# A helical minibinder against a cyanobacterial DUF91 domain-containing protein

Target sequence, possibly one domain of the protein: MLRQSKGKFLFKSESLLEEFIWLHLSSLLNLTKVKKQHIINKQNRADILGVNSLGNLAILELKKGGDKGSIDQLIRYKNNLINDRPQTSEFSKVDFNKDFLLIAVASYFSDSTITYAETKIPGCLLLTYQVKKNFKRRIPFNIDKY

Starting binder, 88 residues: GLREFLEEYDRKLQEAKSEDEADDVFGEYHFEATEMHAAGEGTDREIQLAFELLGAQAEYKTSEDNPEAKAEVERIERELEEEFRRNQ

Modelled complex:
Amino acid sequence: MLRQSKGKFLFKSESLLEEFIWLHLSSLLNLTKVKKQHIINKQNRADILGVNSLGNLAILELKKGGDKGSIDQLIRYKNNLINDRPQTSEFSKVDFNKDFLLIAVASYFSDSTITYAETKIPGCLLLTYQVKKNFKRRIPFNIDKY
Amino acid sequence: GLREFLEEYDRKLQEAKSEDEADDVFGEYHFEATEMHAAGEGTDREIQLAFELLGAQAEYKTSEDNPEAKAEVERIERELEEEFRRNQ
């Protein structure tokens, strides 16, 4: 059932989820902003790029619902960014010689997706999110390691 | 714009009759501010201050005239007003 247009609590689109995570990147994930919607090539565009305090590039793939295809996307984006390192100032804090942090965010991950991730990118973070309307939390959003 | 948005939030928050209603108003407006920023309204700094103000106002509304909560609201309001002026 589609809940009423208060869908601001249920994210009407992945672009709104992306904007929300982007605006809260530091407080939710302890990452510094690098770039949104980074075009890697004609067929590859990363949702969010961030960097941790140690210089590791973080690649985030976001799904507003259950995860589908994020693991393969993350593998492709990592491989392309290793081979064609961006030179622009947004990447000045990134140490491309360090391992990348690969992060998938979704409302749910299937058992087969979890197994696939453990096999293909065993260090990948699988994070689930929930909308939590509680002003004392300061952010009406919860994010947990799966 | 963002000024009118925050005035509307304050009015809706004053109408809340419980913490649960305040939570609903806070959450609704927090996500609406995200949508406004995605549509090009407000700078990153203005939106971050707006997020802080939404939370601080809800805390003050529910805290029985707590002077520390009131002072925090007033501090954020001053910072946001300065930011609005800086960006004119």

The binder's second and third helices lie across two parts of this DUF91 protein from Cyanophyceae. One is a helical face bearing target Leu16, Glu19, Phe20, Leu23 and His24, with Lys33 on a strand alongside. The other runs from target Lys133 to Pro140, mostly as loop, and presents Phe135 among basic side chains.

All structures and outcomes here are computed predictions, with nothing measured in a laboratory. The starting binder serves as the first lead.

## 1. p.Gly27Ile

Binder Gly27, in helix 2, only grazes target Lys133 and Pro140. With isoleucine here, the variant ranks lower and is set aside. Ile27 meets both residues and target Phe9, but nearby binder contacts with target Asn134 and Phe135 disappear. The added bulk probably disturbs the seating of the loop.

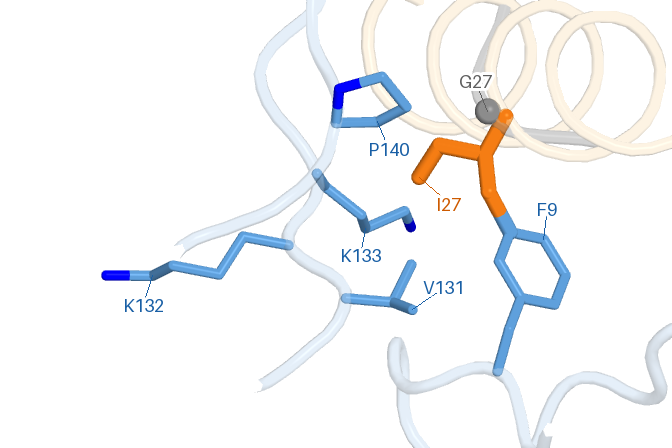
Replacement p.Gly27Ile, with the old residue gray, the new one orange, and target residues including Phe9, Lys133 and Pro140 blue. Throughout, dashed lines are the polar contacts of just the one model drawn; the text counts only contacts that most of the models share.

## 2. p.Asp23Asn and p.Phe26Trp

In helix 2, binder Asp23 lies against target Lys133, Asn134 and Phe135, hydrogen-bonding to the Phe135 backbone. Binder Phe26 touches target Asn134, Phe135, Arg138 and Pro140.

The pair ranks higher and becomes the current lead. Asn23 preserves the aspartate's contacts, while Trp26 adds target Lys133 and Ile139. The broader indole plausibly covers the loop better, although the two replacements cannot be credited separately.

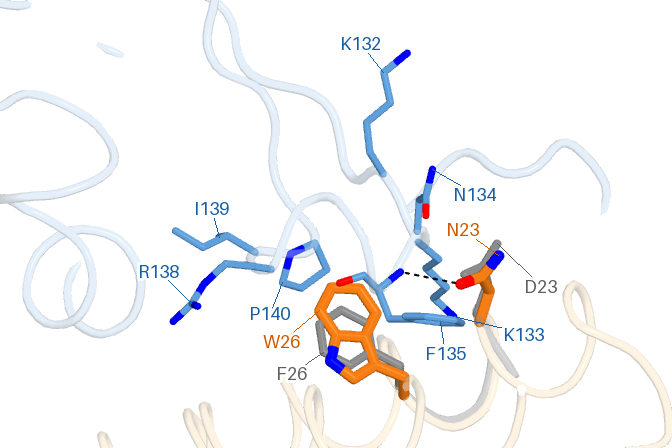
Replacements p.Asp23Asn and p.Phe26Trp beside target Lys133, Asn134, Phe135, Arg138, Ile139 and Pro140.

## 3. p.Glu35Val and p.Asp44Tyr

Binder Glu35, in helix 2, touches target Leu16 and pairs with target Lys12; binder Asp44, in helix 3, forms a salt bridge with target Lys33. The variant ranks far lower and cannot be placed reliably on the target. Losing either charge pair, or both, may be responsible.

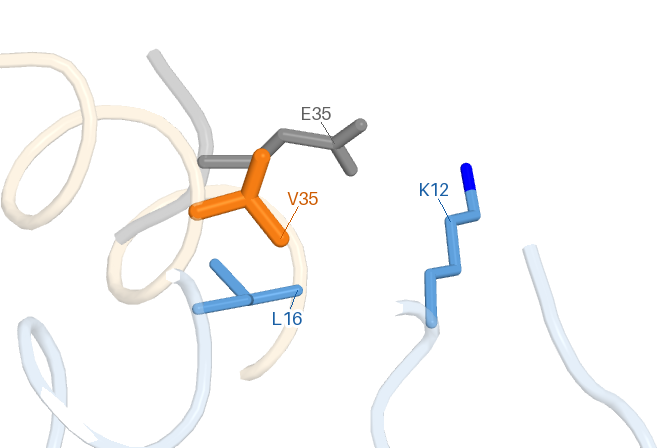
Replacement p.Glu35Val, laid onto the earlier design's pose, near target Lys12 and Leu16.

## 4. p.His30Gln

Binder His30, in helix 2, hydrogen-bonds to target His24 and rests on target Pro140. Predicted binding is far weaker with glutamine, and no dependable arrangement emerges. Glutamine can also form hydrogen bonds, so the ring's shape probably matters where the two parts of the site meet.

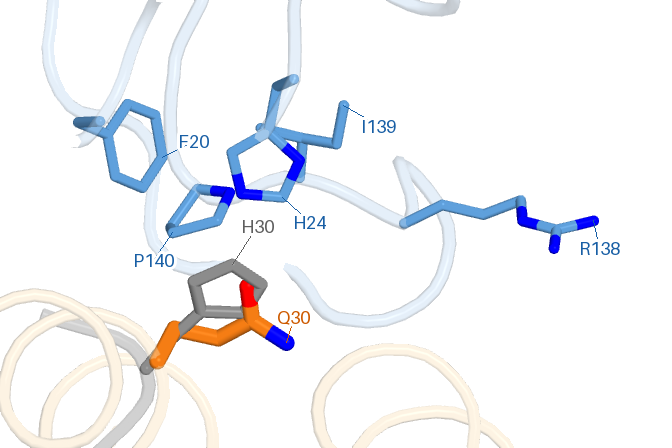
Replacement p.His30Gln among target Phe20, His24 and Pro140.

## 5. p.His37Tyr and p.Gln48Met

Binder His37, in helix 2, hydrogen-bonds to target Glu19 and touches target Leu23, whose backbone bonds to binder Gln48 in helix 3. This variant ranks lower. Tyr37 still touches the leucine and Met48 merely brushes the helical face. Both hydrogen bonds are gone, a likely cost.

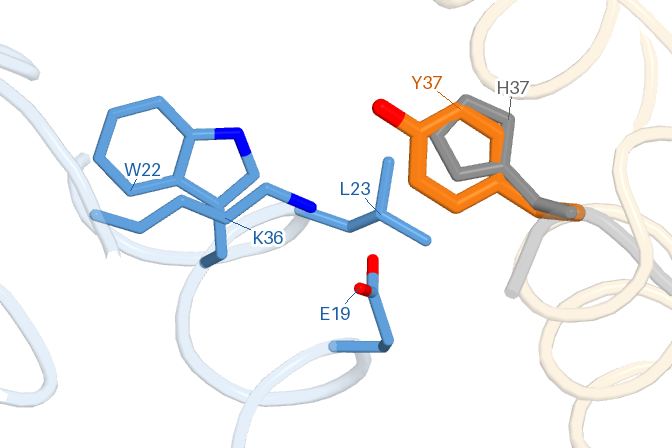
Replacement p.His37Tyr beside target Glu19, Trp22 and Leu23.

## 6. p.Glu28Ile and p.Glu32Trp

In helix 2, binder Glu28 scarcely reaches target Lys133, and binder Glu32 has no consistent partner. The variant falls far below the current lead, with its placement uncertain. The sparse original contacts do not explain so large a drop.

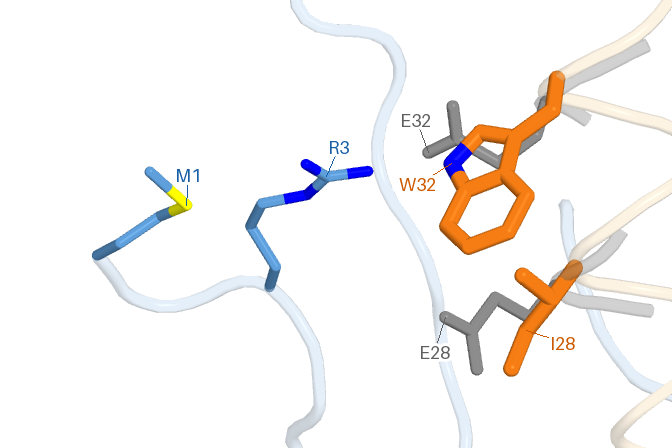
Replacements p.Glu28Ile and p.Glu32Trp with target Met1 and Arg3.

## 7. p.Trp26Tyr and p.Ile47Leu

Binder Trp26 spans the target loop, while binder Ile47, in helix 3, now only skims target Leu23. Together the replacements give far weaker predicted binding.

Tyr26 gains a hydrogen bond to the target Arg138 backbone but lets go of target Lys133 and Ile139. Leu47 remains marginal, and binder Gln48 loses its hydrogen bond. Reduced loop coverage may contribute, though neither replacement is tested alone.

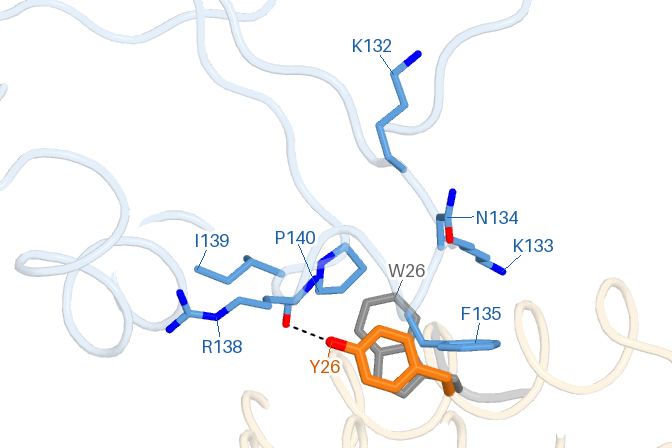
Replacement p.Trp26Tyr beside target Lys133, Phe135, Arg138 and Ile139.

## 8. p.Trp26Met and p.Asp44Arg

Binder Trp26 covers the target loop, and binder Asp44 pairs with target Lys33. The variant ranks far lower, leaving no trustworthy model of the complex. Methionine lacks the broad ring and arginine would bring like charges together; either could account for the decline.

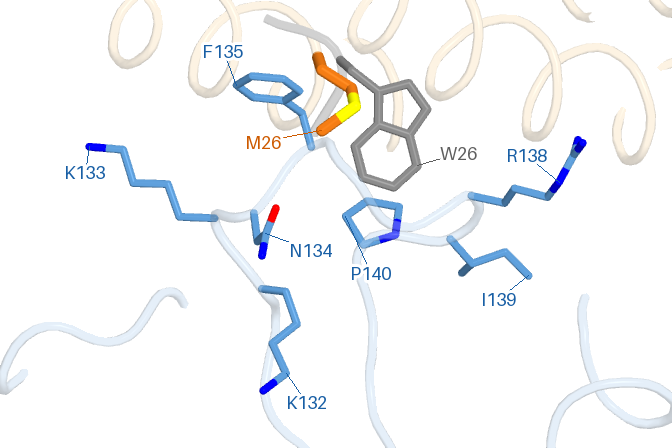
Replacement p.Trp26Met with target Lys133, Phe135, Ile139 and Pro140.

## 9. p.Asn23Leu and p.Glu59Arg

Binder Asn23 hydrogen-bonds to the backbone of target Phe135, a residue that binder Glu59 touches from helix 3. Predicted binding becomes far weaker.

Leu23 loses that bond and the contact with target Asn134, while Arg59 sits near the like charge of target Arg138. Both changes look unfavorable. The salt bridge from binder Asp44 also breaks, and binder Thr62 leaves target Phe135.

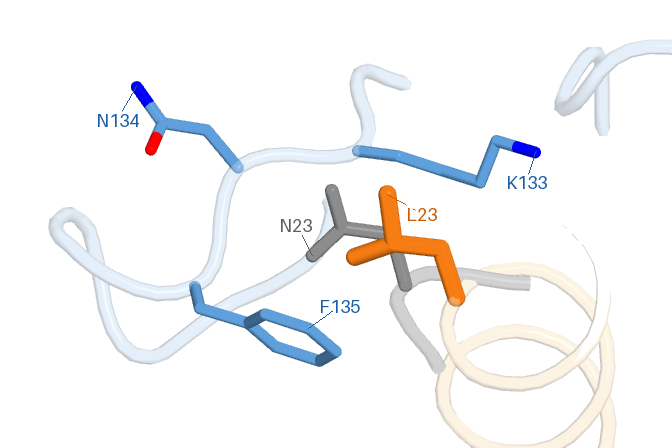
Replacement p.Asn23Leu beside target Lys133, Asn134 and Phe135.

## 10. p.Glu32Met and p.Phe51Arg

Binder Glu32 makes no lasting contact, whereas binder Phe51, in helix 3, leans on target Leu23 and His24. The variant ranks far lower, and its position on the target is unresolved. A charged side chain probably suits the leucine patch poorly, although Met32 may contribute.

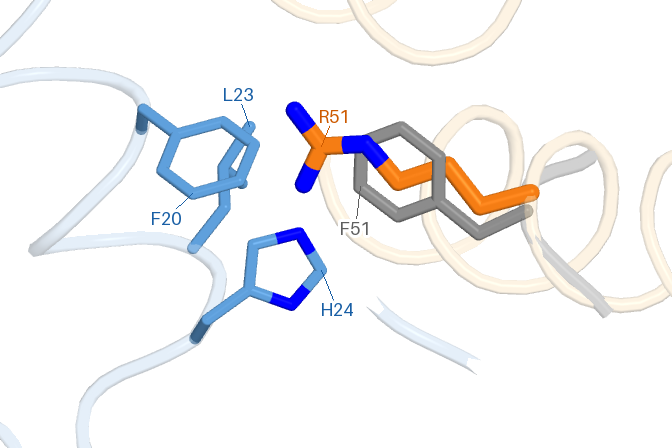
Replacement p.Phe51Arg, laid onto the earlier design's pose, near target Phe20, Leu23 and His24.

## 11. p.Asp44Glu

Binder Asp44 meets the target through its salt bridge with Lys33. Glutamate ranks higher and is carried forward in the current lead. It retains the bridge and also lies against target Leu23 and Lys33. The extra methylene apparently adds packing without sacrificing the charge pair.

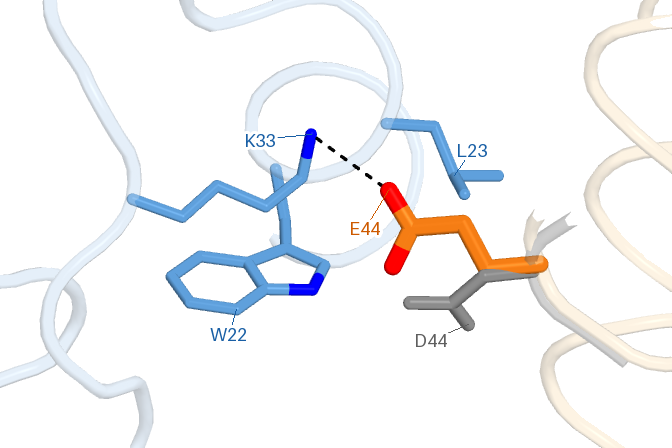
Replacement p.Asp44Glu with target Trp22, Leu23 and Lys33.

## 12. p.Glu35Asp

Binder Glu35 rests against target Leu16. The ranking is essentially unchanged with aspartate, so the current lead keeps glutamate. Asp35 maintains the contact, suggesting that either acid fits. A salt bridge appears between binder Glu19 and target Lys136 without evident net benefit.

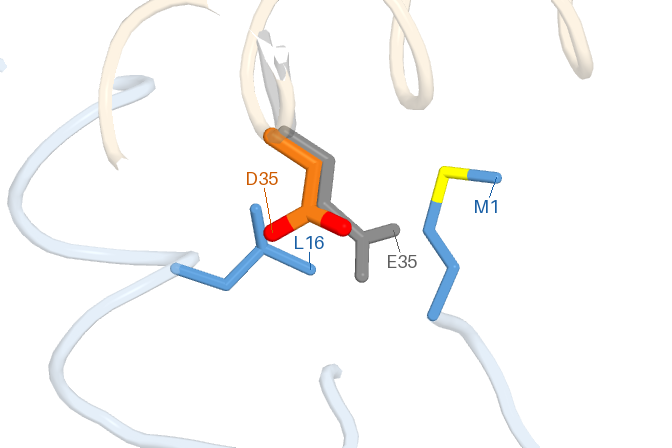
Replacement p.Glu35Asp near target Met1 and Leu16.

## 13. p.Asp24Arg and p.Glu35Asp

Binder Asp24, in helix 2, lightly touches target Lys133, and binder Glu35 contacts target Leu16. This combination ranks far lower.

Arg24 remains at the lysine's edge, and Asp35 shifts to target Met1. Because p.Glu35Asp alone is neutral, the result implicates Arg24, at least in this pairing. Repulsion from the basic loop is a plausible cause.

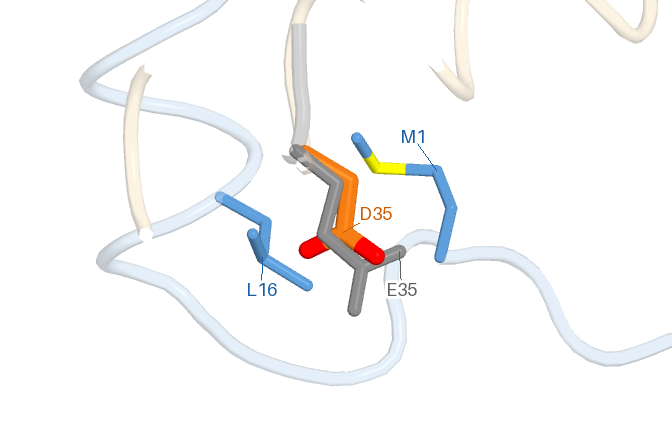
Replacement p.Glu35Asp in this variant, with target Met1 and Leu16.

## 14. p.Gly27Asn and p.Ala58Tyr

Binder Gly27 lies just within reach of target Lys133 and Pro140, and binder Ala58, in helix 3, sits against target Phe135. Predicted binding is far weaker for the variant.

Asn27 touches the proline, but Tyr58 loses the phenylalanine and only brushes target Lys136 and Arg137. Binder Asn23 and Trp26 also give up loop contacts, suggesting that one or both larger side chains displace the loop.

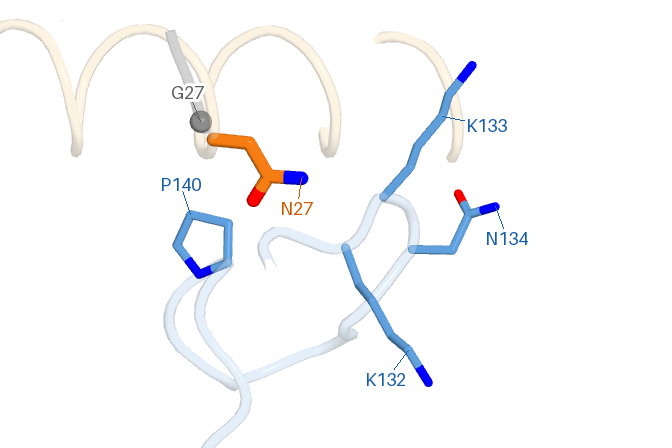
Replacement p.Gly27Asn beside target Lys133, Asn134 and Pro140.

## 15. p.Glu28Asp and p.Glu32Lys

In the current lead, neither binder Glu28 nor Glu32 holds a persistent target contact. The variant ranks higher, and both replacements are kept. Asp28 forms a salt bridge with target Lys133, while Lys32 finds no regular partner. The bridge is the likeliest explanation, but an indirect effect of Lys32 cannot be excluded.

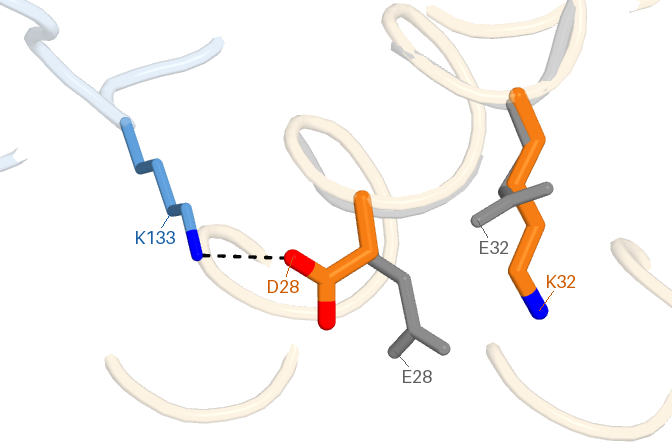
Replacements p.Glu28Asp and p.Glu32Lys with target Lys133.

## 16. p.Asn23Leu and p.Glu35Ala

Binder Asn23 contacts target Lys133 through Phe135 and bonds to the backbone there; binder Glu35 touches target Met1 and Leu16. The variant ranks far lower, with no reliable bound arrangement. Leucine cannot supply the hydrogen bond and alanine offers less surface, so both may contribute.

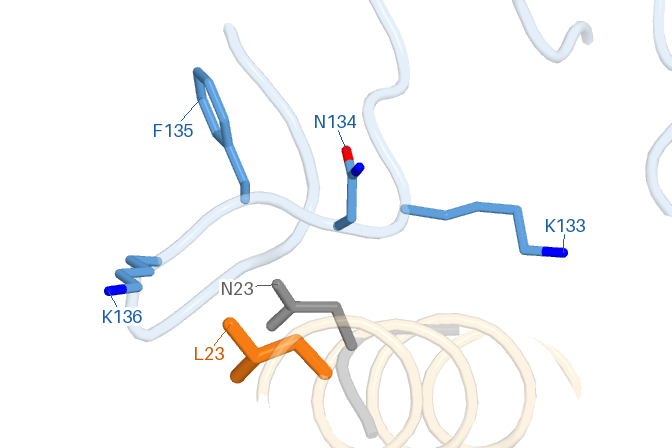
Replacement p.Asn23Leu near target Lys133, Asn134, Phe135 and Lys136.

## 17. p.Phe51His and p.Ala58Leu

Binder Phe51 covers target Leu23 and His24, and binder Ala58 adjoins target Phe135. Relative to the current lead, predicted binding is far weaker.

His51 loses the leucine. Leu58 retains the phenylalanine, but binder Asn23 loses its packing against the loop. New links from binder Glu44 to target Trp22 and binder Glu59 to target Arg138 do not compensate. Lost hydrophobic contact and crowding at the loop are both possible causes.

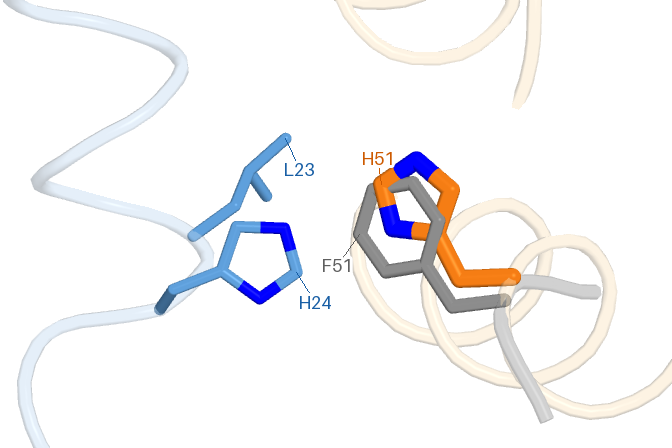
Replacement p.Phe51His beside target Leu23 and His24.

## The final design

The best design is variant 15, which carries p.Asp23Asn, p.Phe26Trp, p.Glu28Asp, p.Glu32Lys and p.Asp44Glu. It ranks far higher than the starting binder, and its interface is predicted with confidence.

Final sequence: GLREFLEEYDRKLQEAKSEDEANDVWGDYHFKATEMHAAGEGTEREIQLAFELLGAQAEYKTSEDNPEAKAEVERIERELEEEFRRNQ

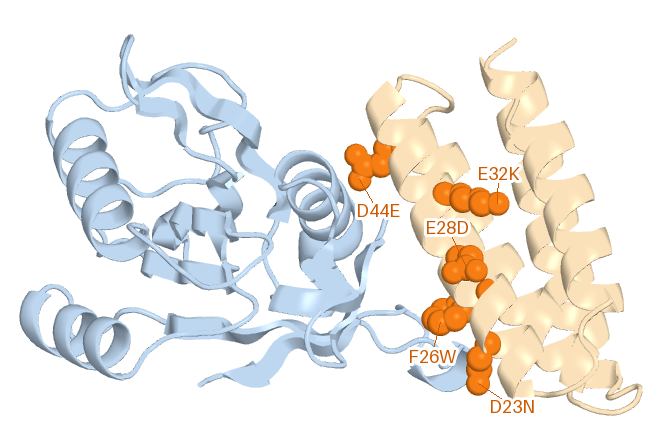
The final complex, with the target pale blue, the binder pale orange, and side chains that differ from the start as orange spheres.

## What the target asks of a binder

At the target loop, the predictions favor a hydrogen-bonding side chain at binder position 23, tryptophan at 26, and aspartate at 28 facing target Lys133. Binder Ala58, Glu59 and Thr62 flank target Phe135. Between loop and helix, histidine is preferred to glutamine at binder position 30. Binder Phe31 occupies a hydrophobic patch there, though it is never varied.

Along the helical face, the predictions favor hydrogen bonds from binder His37 and Gln48, a nonpolar ring at 51, an acid of either length at 35, and glutamate at 44 to pair with target Lys33.

They disfavor added bulk at binder positions 27 and 58, positive charge at 24, 44 and 59, and nonpolar replacements for hydrogen-bonding residues. The preferences for Gly27, His30 and Glu44, and the tolerance of Asp35, rest on single replacements. The others are inferred from paired changes and are less certain.